# Reading a nanobody's interface with a DUF47 family protein

The nanobody covers a mostly helical surface on a DUF47 family protein from Solirubrobacterales. Leucines and alanines form a nonpolar patch there, bordered by charged residues and a proline-containing loop.

Target sequence: MTNERTQAYGRVVQTLDEIGATKLLPAEQARIRDAADILIFASDLDEVREALRDMGDLAEHLLASGRWLEERVDKLAADLLACGPTAVPAAA

Starting nanobody: QLQLVESGGGLVQAGGSMRLSCAASGTIAFDPVGWHRQAPGKQRELVARIEYKVTDYDDSVKGRFTISRDNTKNTVYLQMNSLKVEDTAVYYCAASKDLGRAWSPEDYQYWGQGTQVTVSS

Modelled complex:
């Protein structure tokens, strides 16, 4: 696990600590935490895709509903993607 | 509605370089993104794709083209080096909501308008 990935995970946790209770439903907070955990431990692209699919759905919802601005979504997305491994084998 | 806009196309001499950009009106960080091209009289073809951090290229451009993504700017790039006359085409940025399936044009649901790249000898 690289220092960059650990720092990215820390930023995701910090975002949840700072705005989770005020800007997210409890279920949405759990989904973000679960995605970060999956990415930290992912060993192949299929595992990464599961997290990406769920976070893509959530990001689209937060933007379309007007609950989040693009800047906040883009920051969370960048932090989540930085949690994941740099090199993963393609799924079979 | 997700909208994609390409920029950076134009006229370039063979052997030259050009960078295309794809900006999006909503987040595309979690989606496969592909650069496609269509030359006159030919079918639209996938040139390069990026899904997460994994990139794939058509054999005709390997070693010359590089796809990359800047998630902080929600933008995808295509760096084209050592350009050949055969690279002349309209280049399209496209995004897919079908993770793991973005290998051909029919797997992409959101398309830009295209940007012309013309390589002169």
């Amino acid at each position: 696990m690289t220092n960059e990935r650990t720092q990215a995970y820390g930023r995701v946790v910090q975002t949840l600590d700072e705005i989770g209770a005020t800007k997210l439903l409890p279920a949405e907070q759990a989904r973000i935490r679960d995605a970060a955990d999956i990415l930290i431990f992912a060993s192949d692209l299929d595992e990464v895709r599961e997290a990406l699919r769920d976070m893509g759905d959530l990001a689209e919802h937060l933007l379309a509903s007007g609950r989040w601005l693009e800047e906040r979504v883009d920051k969370l997305a960048a932090d989540l993607l930085a949690c994941g491994p740099t090199a993963v084998p393609a799924a079979a | 509605q997700l909208q994609l806009v390409e920029s950076g196309g134009g006229l370039v001499q063979a052997g030259g370089s050009m960078r295309l950009s794809c900006a999006a009106s909503g987040t595309i960080a979690f989606d496969p993104v592909g650069w496609h091209r269509q030359a006159p009289g030919k079918q639209r073809e996938l040139v390069a794709r990026i899904e997460y951090k994994v990139t794939d290229y058509d054999d005709s451009v390997k070693g010359r083209f590089t796809i990359s993504r800047d998630n902080t700017k929600n933008t995808v790039y295509l760096q084209m080096n050592s350009l050949k006359v055969e690279d002349t085409a309209v280049y399209y940025c496209a995004a897919s909501k079908d993770l793991g399936r973005a290998w051909s044009p029919e797997d992409y649901q959101y398309w830009g308008q295209g940007t012309q790249v013309t390589v002169s000898s």

Nothing here has been measured: structures and binding effects alike are a model's predictions. Each round mutates the reference, the best nanobody so far.

## Round 1: F30P and Y52I

Binder Phe30, in CDR1, rests on target Leu52, Met55 and Ala77. Binder Tyr52, in CDR2, spans target Leu45, Leu52 and Leu81 and hydrogen-bonds to the Gly84 and Pro85 backbone. What happens with proline and isoleucine?

Prediction: Computed binding goes down sharply. No reliable pose emerges, so neither lost ring can be blamed separately.

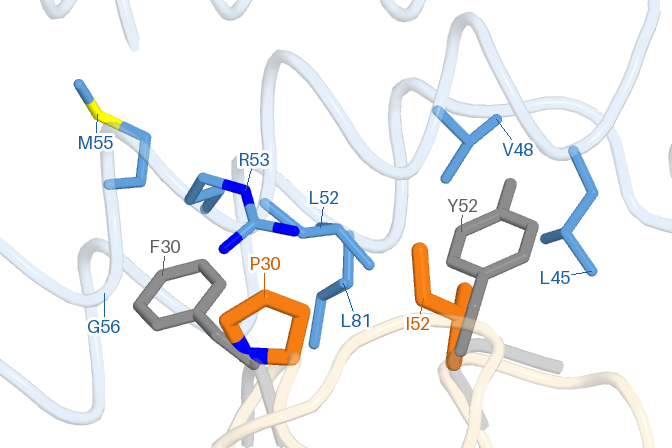
F30P and Y52I are overlaid on the earlier pose, old side chains gray and new orange, with target residues including Leu52 and Leu81 in blue. Each close-up shows one of several predicted models, with close polar atoms joined by dashes; only those that persist from model to model count as bonds in the text.

## Round 2: F30G and G100I

Binder Phe30 covers the nonpolar patch, while Gly100 in CDR3 grazes target Arg49. What if the first loses its side chain and the second gains one?

Prediction: Predicted affinity falls steeply, again without a dependable pose. Both rounds remove Phe30, suggesting that its packing matters.

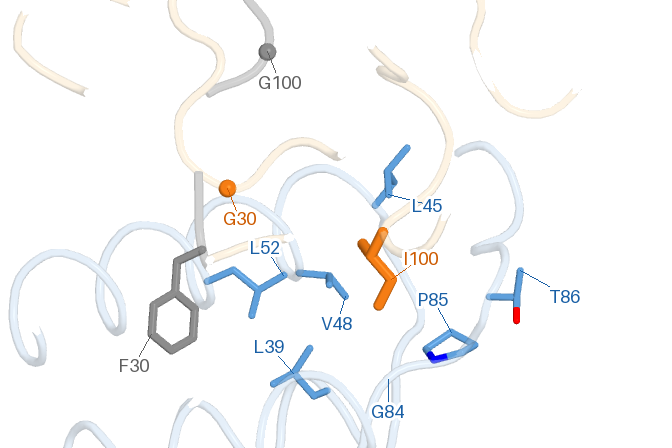
F30G and G100I appear with target Leu45, Leu52 and Pro85.

## Round 3: D31L and K53Y

Binder Asp31 has no stable contact, and Lys53 hydrogen-bonds to the backbone of target Leu81 and Gly84. How do uncharged replacements fare?

Prediction: The pair is predicted to boost binding and enters the reference. Tyr53 keeps the Leu81 bond and lies against Leu81 and Thr86, while Leu31 finds no partner. Elsewhere, binder Gly26 bonds to target Glu70 and binder Lys97 to target Glu60, though Tyr52 loses its Gly84 bond. Either mutation could be responsible.

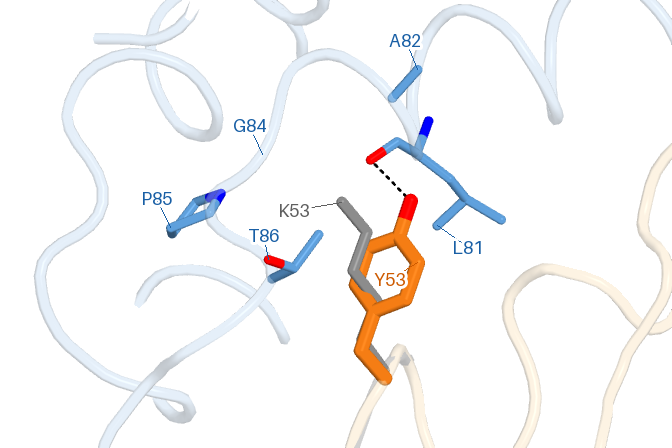
K53Y sits beside target Leu81, Gly84 and Thr86.

## Round 4: F30L and Y52L

Binder Phe30 and Tyr52 both meet target Leu52 and its nonpolar neighbours. Can leucines do the same job?

Prediction: Computed binding goes down. The pose shifts, moving Leu30 to target Ala82, and binder position 52 loses its hydrogen bond. Hydrophobic character alone seems insufficient.

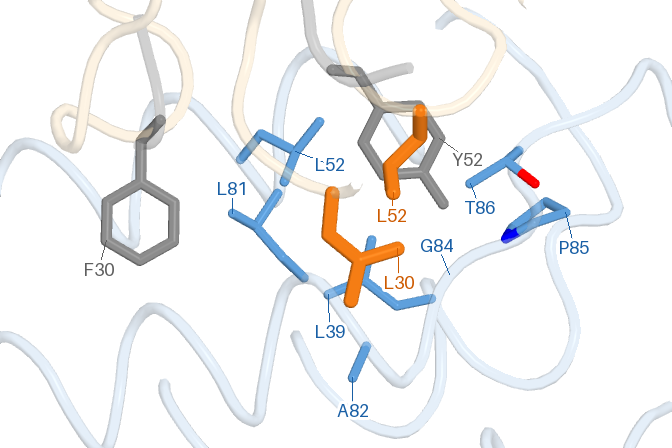
F30L and Y52L appear with target Leu52, Leu81 and Ala82.

## Round 5: Y52W and L99A

Binder Tyr52 bonds to target Pro85, and Leu99 in CDR3 lies against target Arg49, Leu52 and Arg53. What if one grows and the other shrinks?

Prediction: This is predicted to diminish binding greatly. Trp52 reaches target Leu39 but gives up Leu45, Val88 and the hydrogen bond, while Ala99 hardly reaches the arginines. Both changes may contribute.

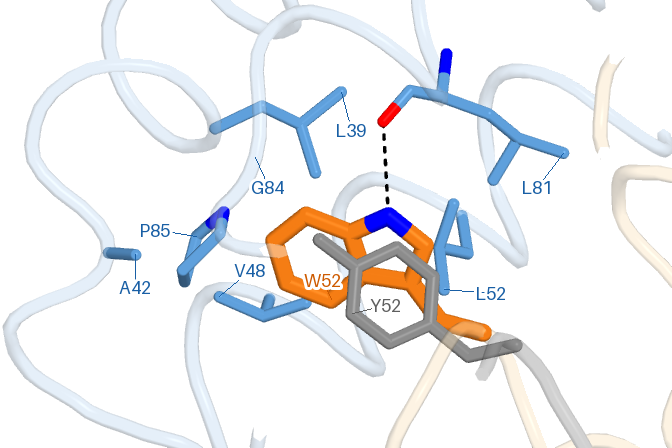
Y52W is shown among target Leu39, Leu52 and Pro85.

## Round 6: W103Y

Binder Trp103, in CDR3, makes no lasting contact. Does a smaller aromatic ring matter?

Prediction: Computed binding is essentially unchanged, and the reference stays. Tyr103 only brushes target Arg49, consistent with a peripheral position.

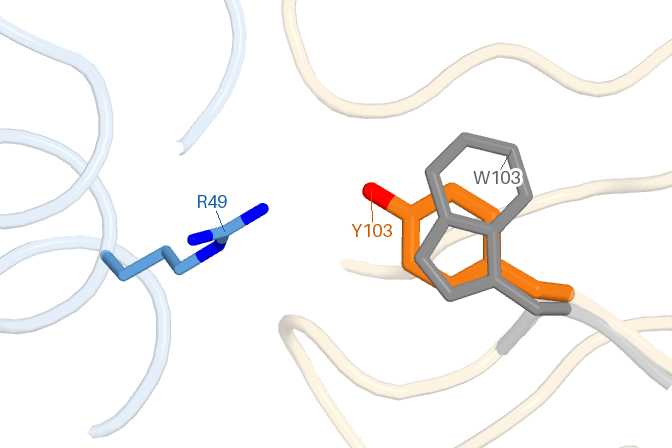
W103Y appears with target Arg49.

## Round 7: T27R and Y53H

Binder Thr27 touches target Val73 and bonds to Asp74, while binder Tyr53 holds target Leu81 and Thr86. What do arginine and histidine bring?

Prediction: Predicted affinity falls. Arg27 contacts target Glu60 instead, and His53 retains only Thr86. The lost hydrogen bonds probably outweigh the new contact.

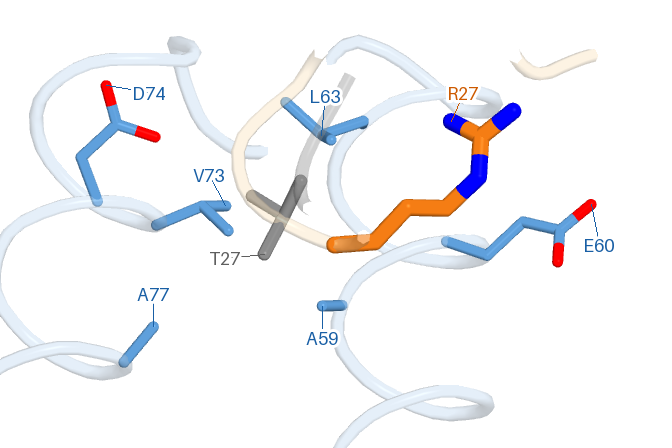
T27R is drawn with target Glu60, Val73 and Asp74.

## Round 8: G26I and L99I

Binder Gly26 bonds through its backbone to target Glu70, and binder Leu99 reaches target Leu52 and two arginines. How does isoleucine fare at both?

Prediction: Computed binding goes far down. Ile26 touches target Leu63 and Glu70 without the bond, and Ile99 misses Leu52. Branching beside the backbone may suit one or both sites poorly.

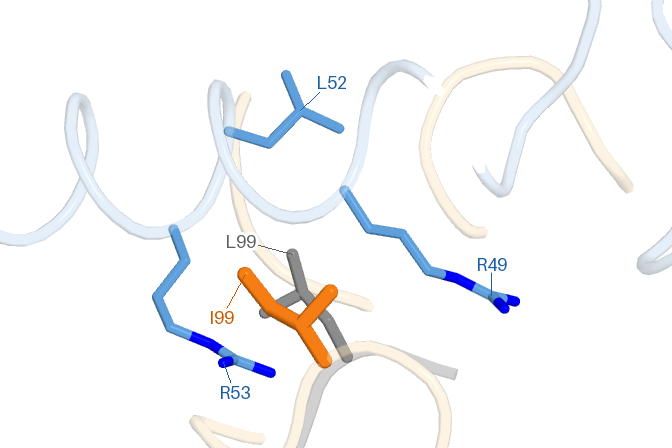
L99I faces target Arg49, Leu52 and Arg53.

## Round 9: P32V

Binder Pro32, in CDR1, has no consistent partner on the target. What does valine change?

Prediction: Predicted affinity rises, and Val32 joins the reference. It has no partner either, so direct contact cannot explain the gain. The loop may settle differently: the bond to target Glu70 passes from binder Gly26 to Thr27, and framework Asn74 now bonds to target Asp74.

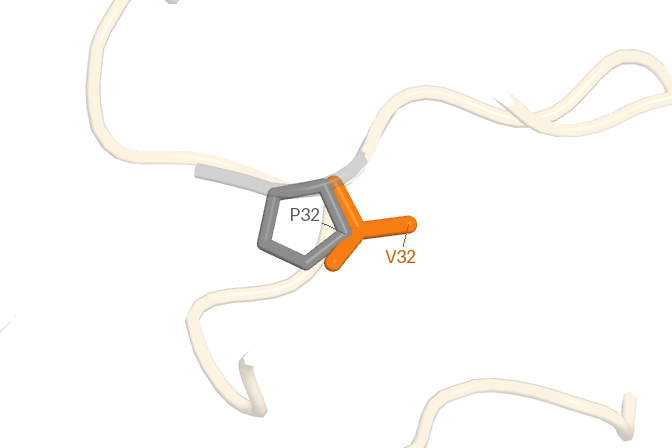
P32V is shown with no target residue close enough to draw.

## Round 10: Y52L

Binder Tyr52 stretches from target Leu45 to the loop at Pro85. What does leucine do here on its own?

Prediction: The mutation is predicted to diminish binding severely. Leucine keeps only target Val48 and Leu52. It apparently lacks the reach to bridge helix and loop, and it has no hydroxyl for hydrogen bonding.

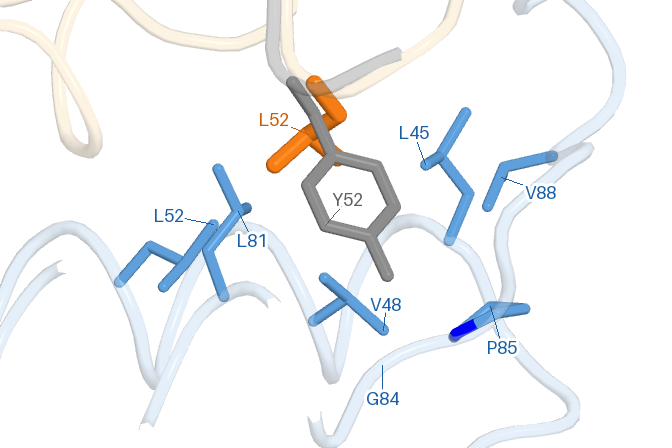
Y52L is shown among target Val48, Leu52 and Pro85.

## Round 11: G26R and Y53L

Binder Gly26 now skims target Glu70 and Asp74, while Tyr53 still bonds to target Leu81. What follows from arginine near those acids and leucine replacing the ring?

Prediction: Computed binding goes down. Arg26 touches target Leu63 and Glu70 without a salt bridge. Binder Thr27 loses its Glu70 bond and Leu53 releases Leu81, both plausible costs.

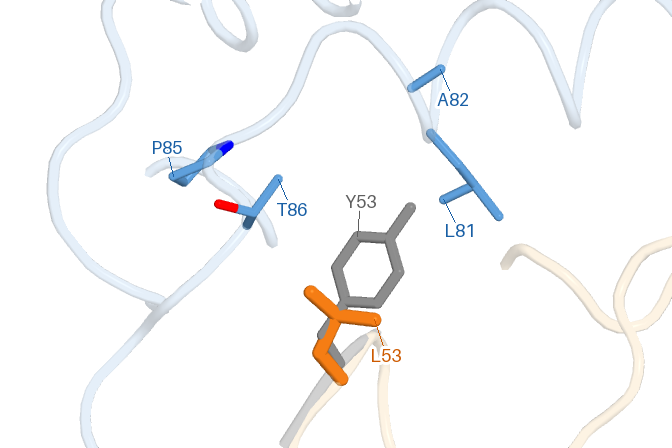
Y53L appears beside target Leu81 and Thr86.

## Round 12: Y53Q and L99I

Binder Tyr53 and Leu99 lean on target Leu81 and Leu52, respectively. Can glutamine and isoleucine stand in?

Prediction: Predicted affinity falls a long way. Both leucine contacts vanish, and binder Tyr52 also loses target Leu52, suggesting looser packing across the patch.

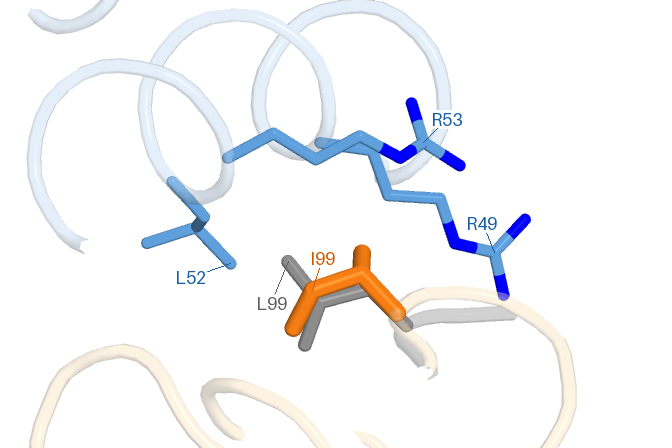
L99I is drawn against target Arg49, Leu52 and Arg53.

## Round 13: Y53K and K97R

Binder Tyr53 contacts target Leu81 and Thr86, and binder Lys97 forms a salt bridge with target Glu60. What if they become lysine and arginine?

Prediction: Computed binding holds about level, and the reference is kept. Arg97 loses the bridge, while Lys53 bonds to the target backbone at Leu81 and Gly84. The Leu81 bond may matter more than the ring, although the mutations could offset each other.

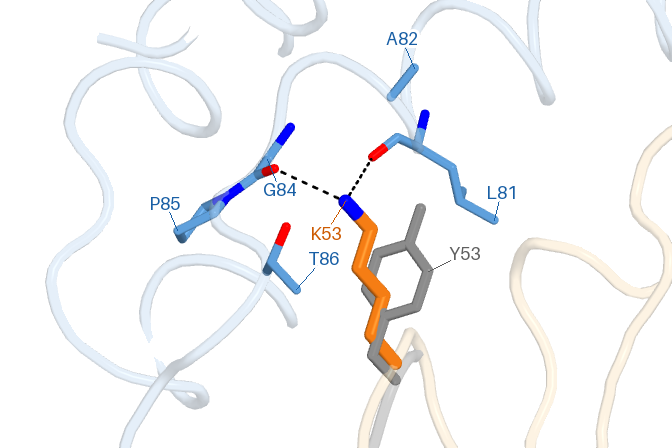
Y53K lies near target Leu81 and Gly84.

## Round 14: L99A

Binder Leu99 touches target Arg49, Leu52 and Arg53, and its backbone bonds to Arg53. What happens when it alone is trimmed?

Prediction: Predicted affinity falls sharply. Ala99 keeps only Arg49, and binder Tyr53 loses its Leu81 bond. Leucine's length likely helps seat the wider interface.

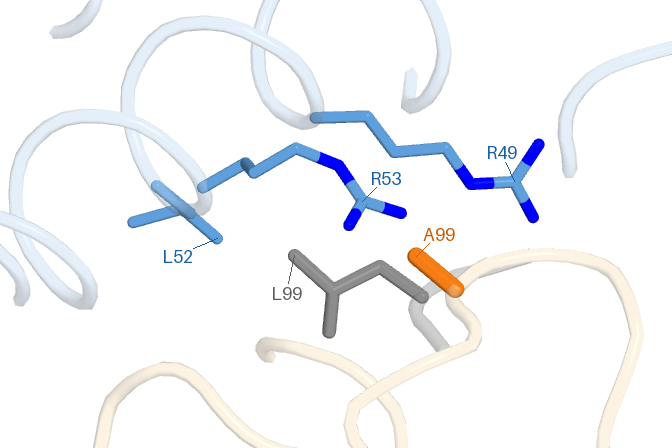
L99A faces target Arg49, Leu52 and Arg53.

## Round 15: G26K and E51D

Binder Gly26 grazes target Glu70, and binder Glu51 lies along target Arg49 in a salt bridge. How do an added positive charge and a shorter acid fare?

Prediction: Together they are predicted to diminish binding. Lys26 touches Glu70, and Asp51 keeps the bridge without the packing. Binder Tyr53 loses its Leu81 bond, so CDR2 may sit less snugly.

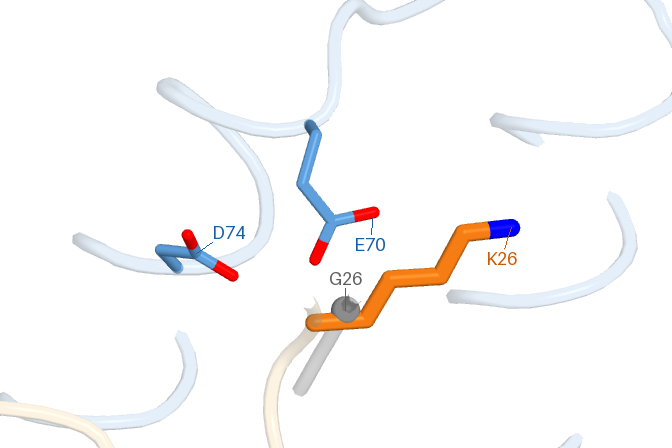
G26K appears with target Glu70 and Asp74.

## Round 16: A29I and A102G

Binder Ala29 touches target Leu81, while Ala102 in CDR3 has no firm contact. What if the first grows and the second shrinks?

Prediction: Computed binding goes up, and both mutations are carried forward. Ile29 covers target Ala77, Ala78 and Leu81, while Gly102 remains uninvolved in contacts. Added nonpolar packing is a plausible cause, though neither mutation is tested alone.

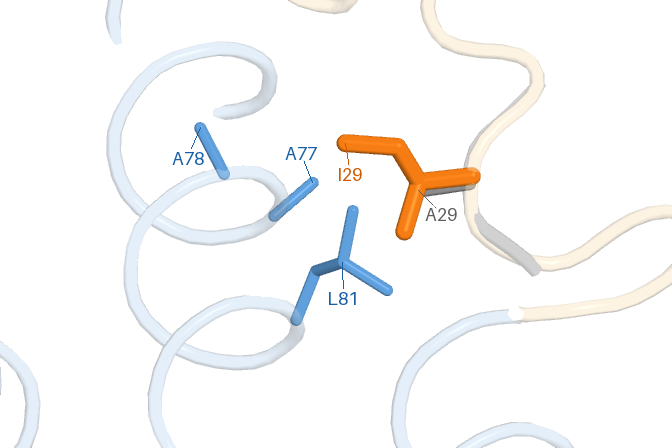
A29I is shown against target Ala77, Ala78 and Leu81.

## The design with A29I, D31L, P32V, K53Y and A102G

This reference is the best overall, with predicted binding far above that of the start.

Final nanobody: QLQLVESGGGLVQAGGSMRLSCAASGTIIFLVVGWHRQAPGKQRELVARIEYYVTDYDDSVKGRFTISRDNTKNTVYLQMNSLKVEDTAVYYCAASKDLGRGWSPEDYQYWGQGTQVTVSS

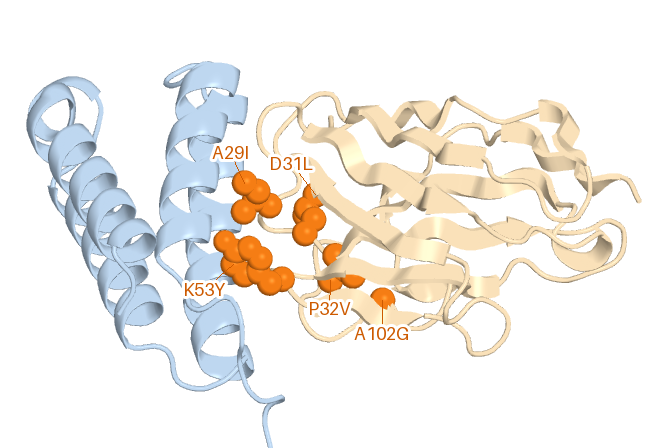
The whole complex shows the target in pale blue, the binder in pale orange and the mutated side chains as orange spheres.

What does this target want? The predictions favor well-fitted nonpolar side chains around target Leu52 and Leu81. Single mutations support binder Tyr52, which bridges helix and loop, and Leu99. Paired mutations support Phe30, Ile29 and a residue at 53 that hydrogen-bonds to the target's Leu81 backbone, as tyrosine and lysine do.

Around that core, the favored nanobody has valine at 32, keeps Gly26 and Thr27 beside the target's acidic edge, and pairs Glu51 with target Arg49. The predictions argue against replacing the binder's rings at 30 and 52, putting alanine or isoleucine at 99 and, less certainly, adding bulk at 26.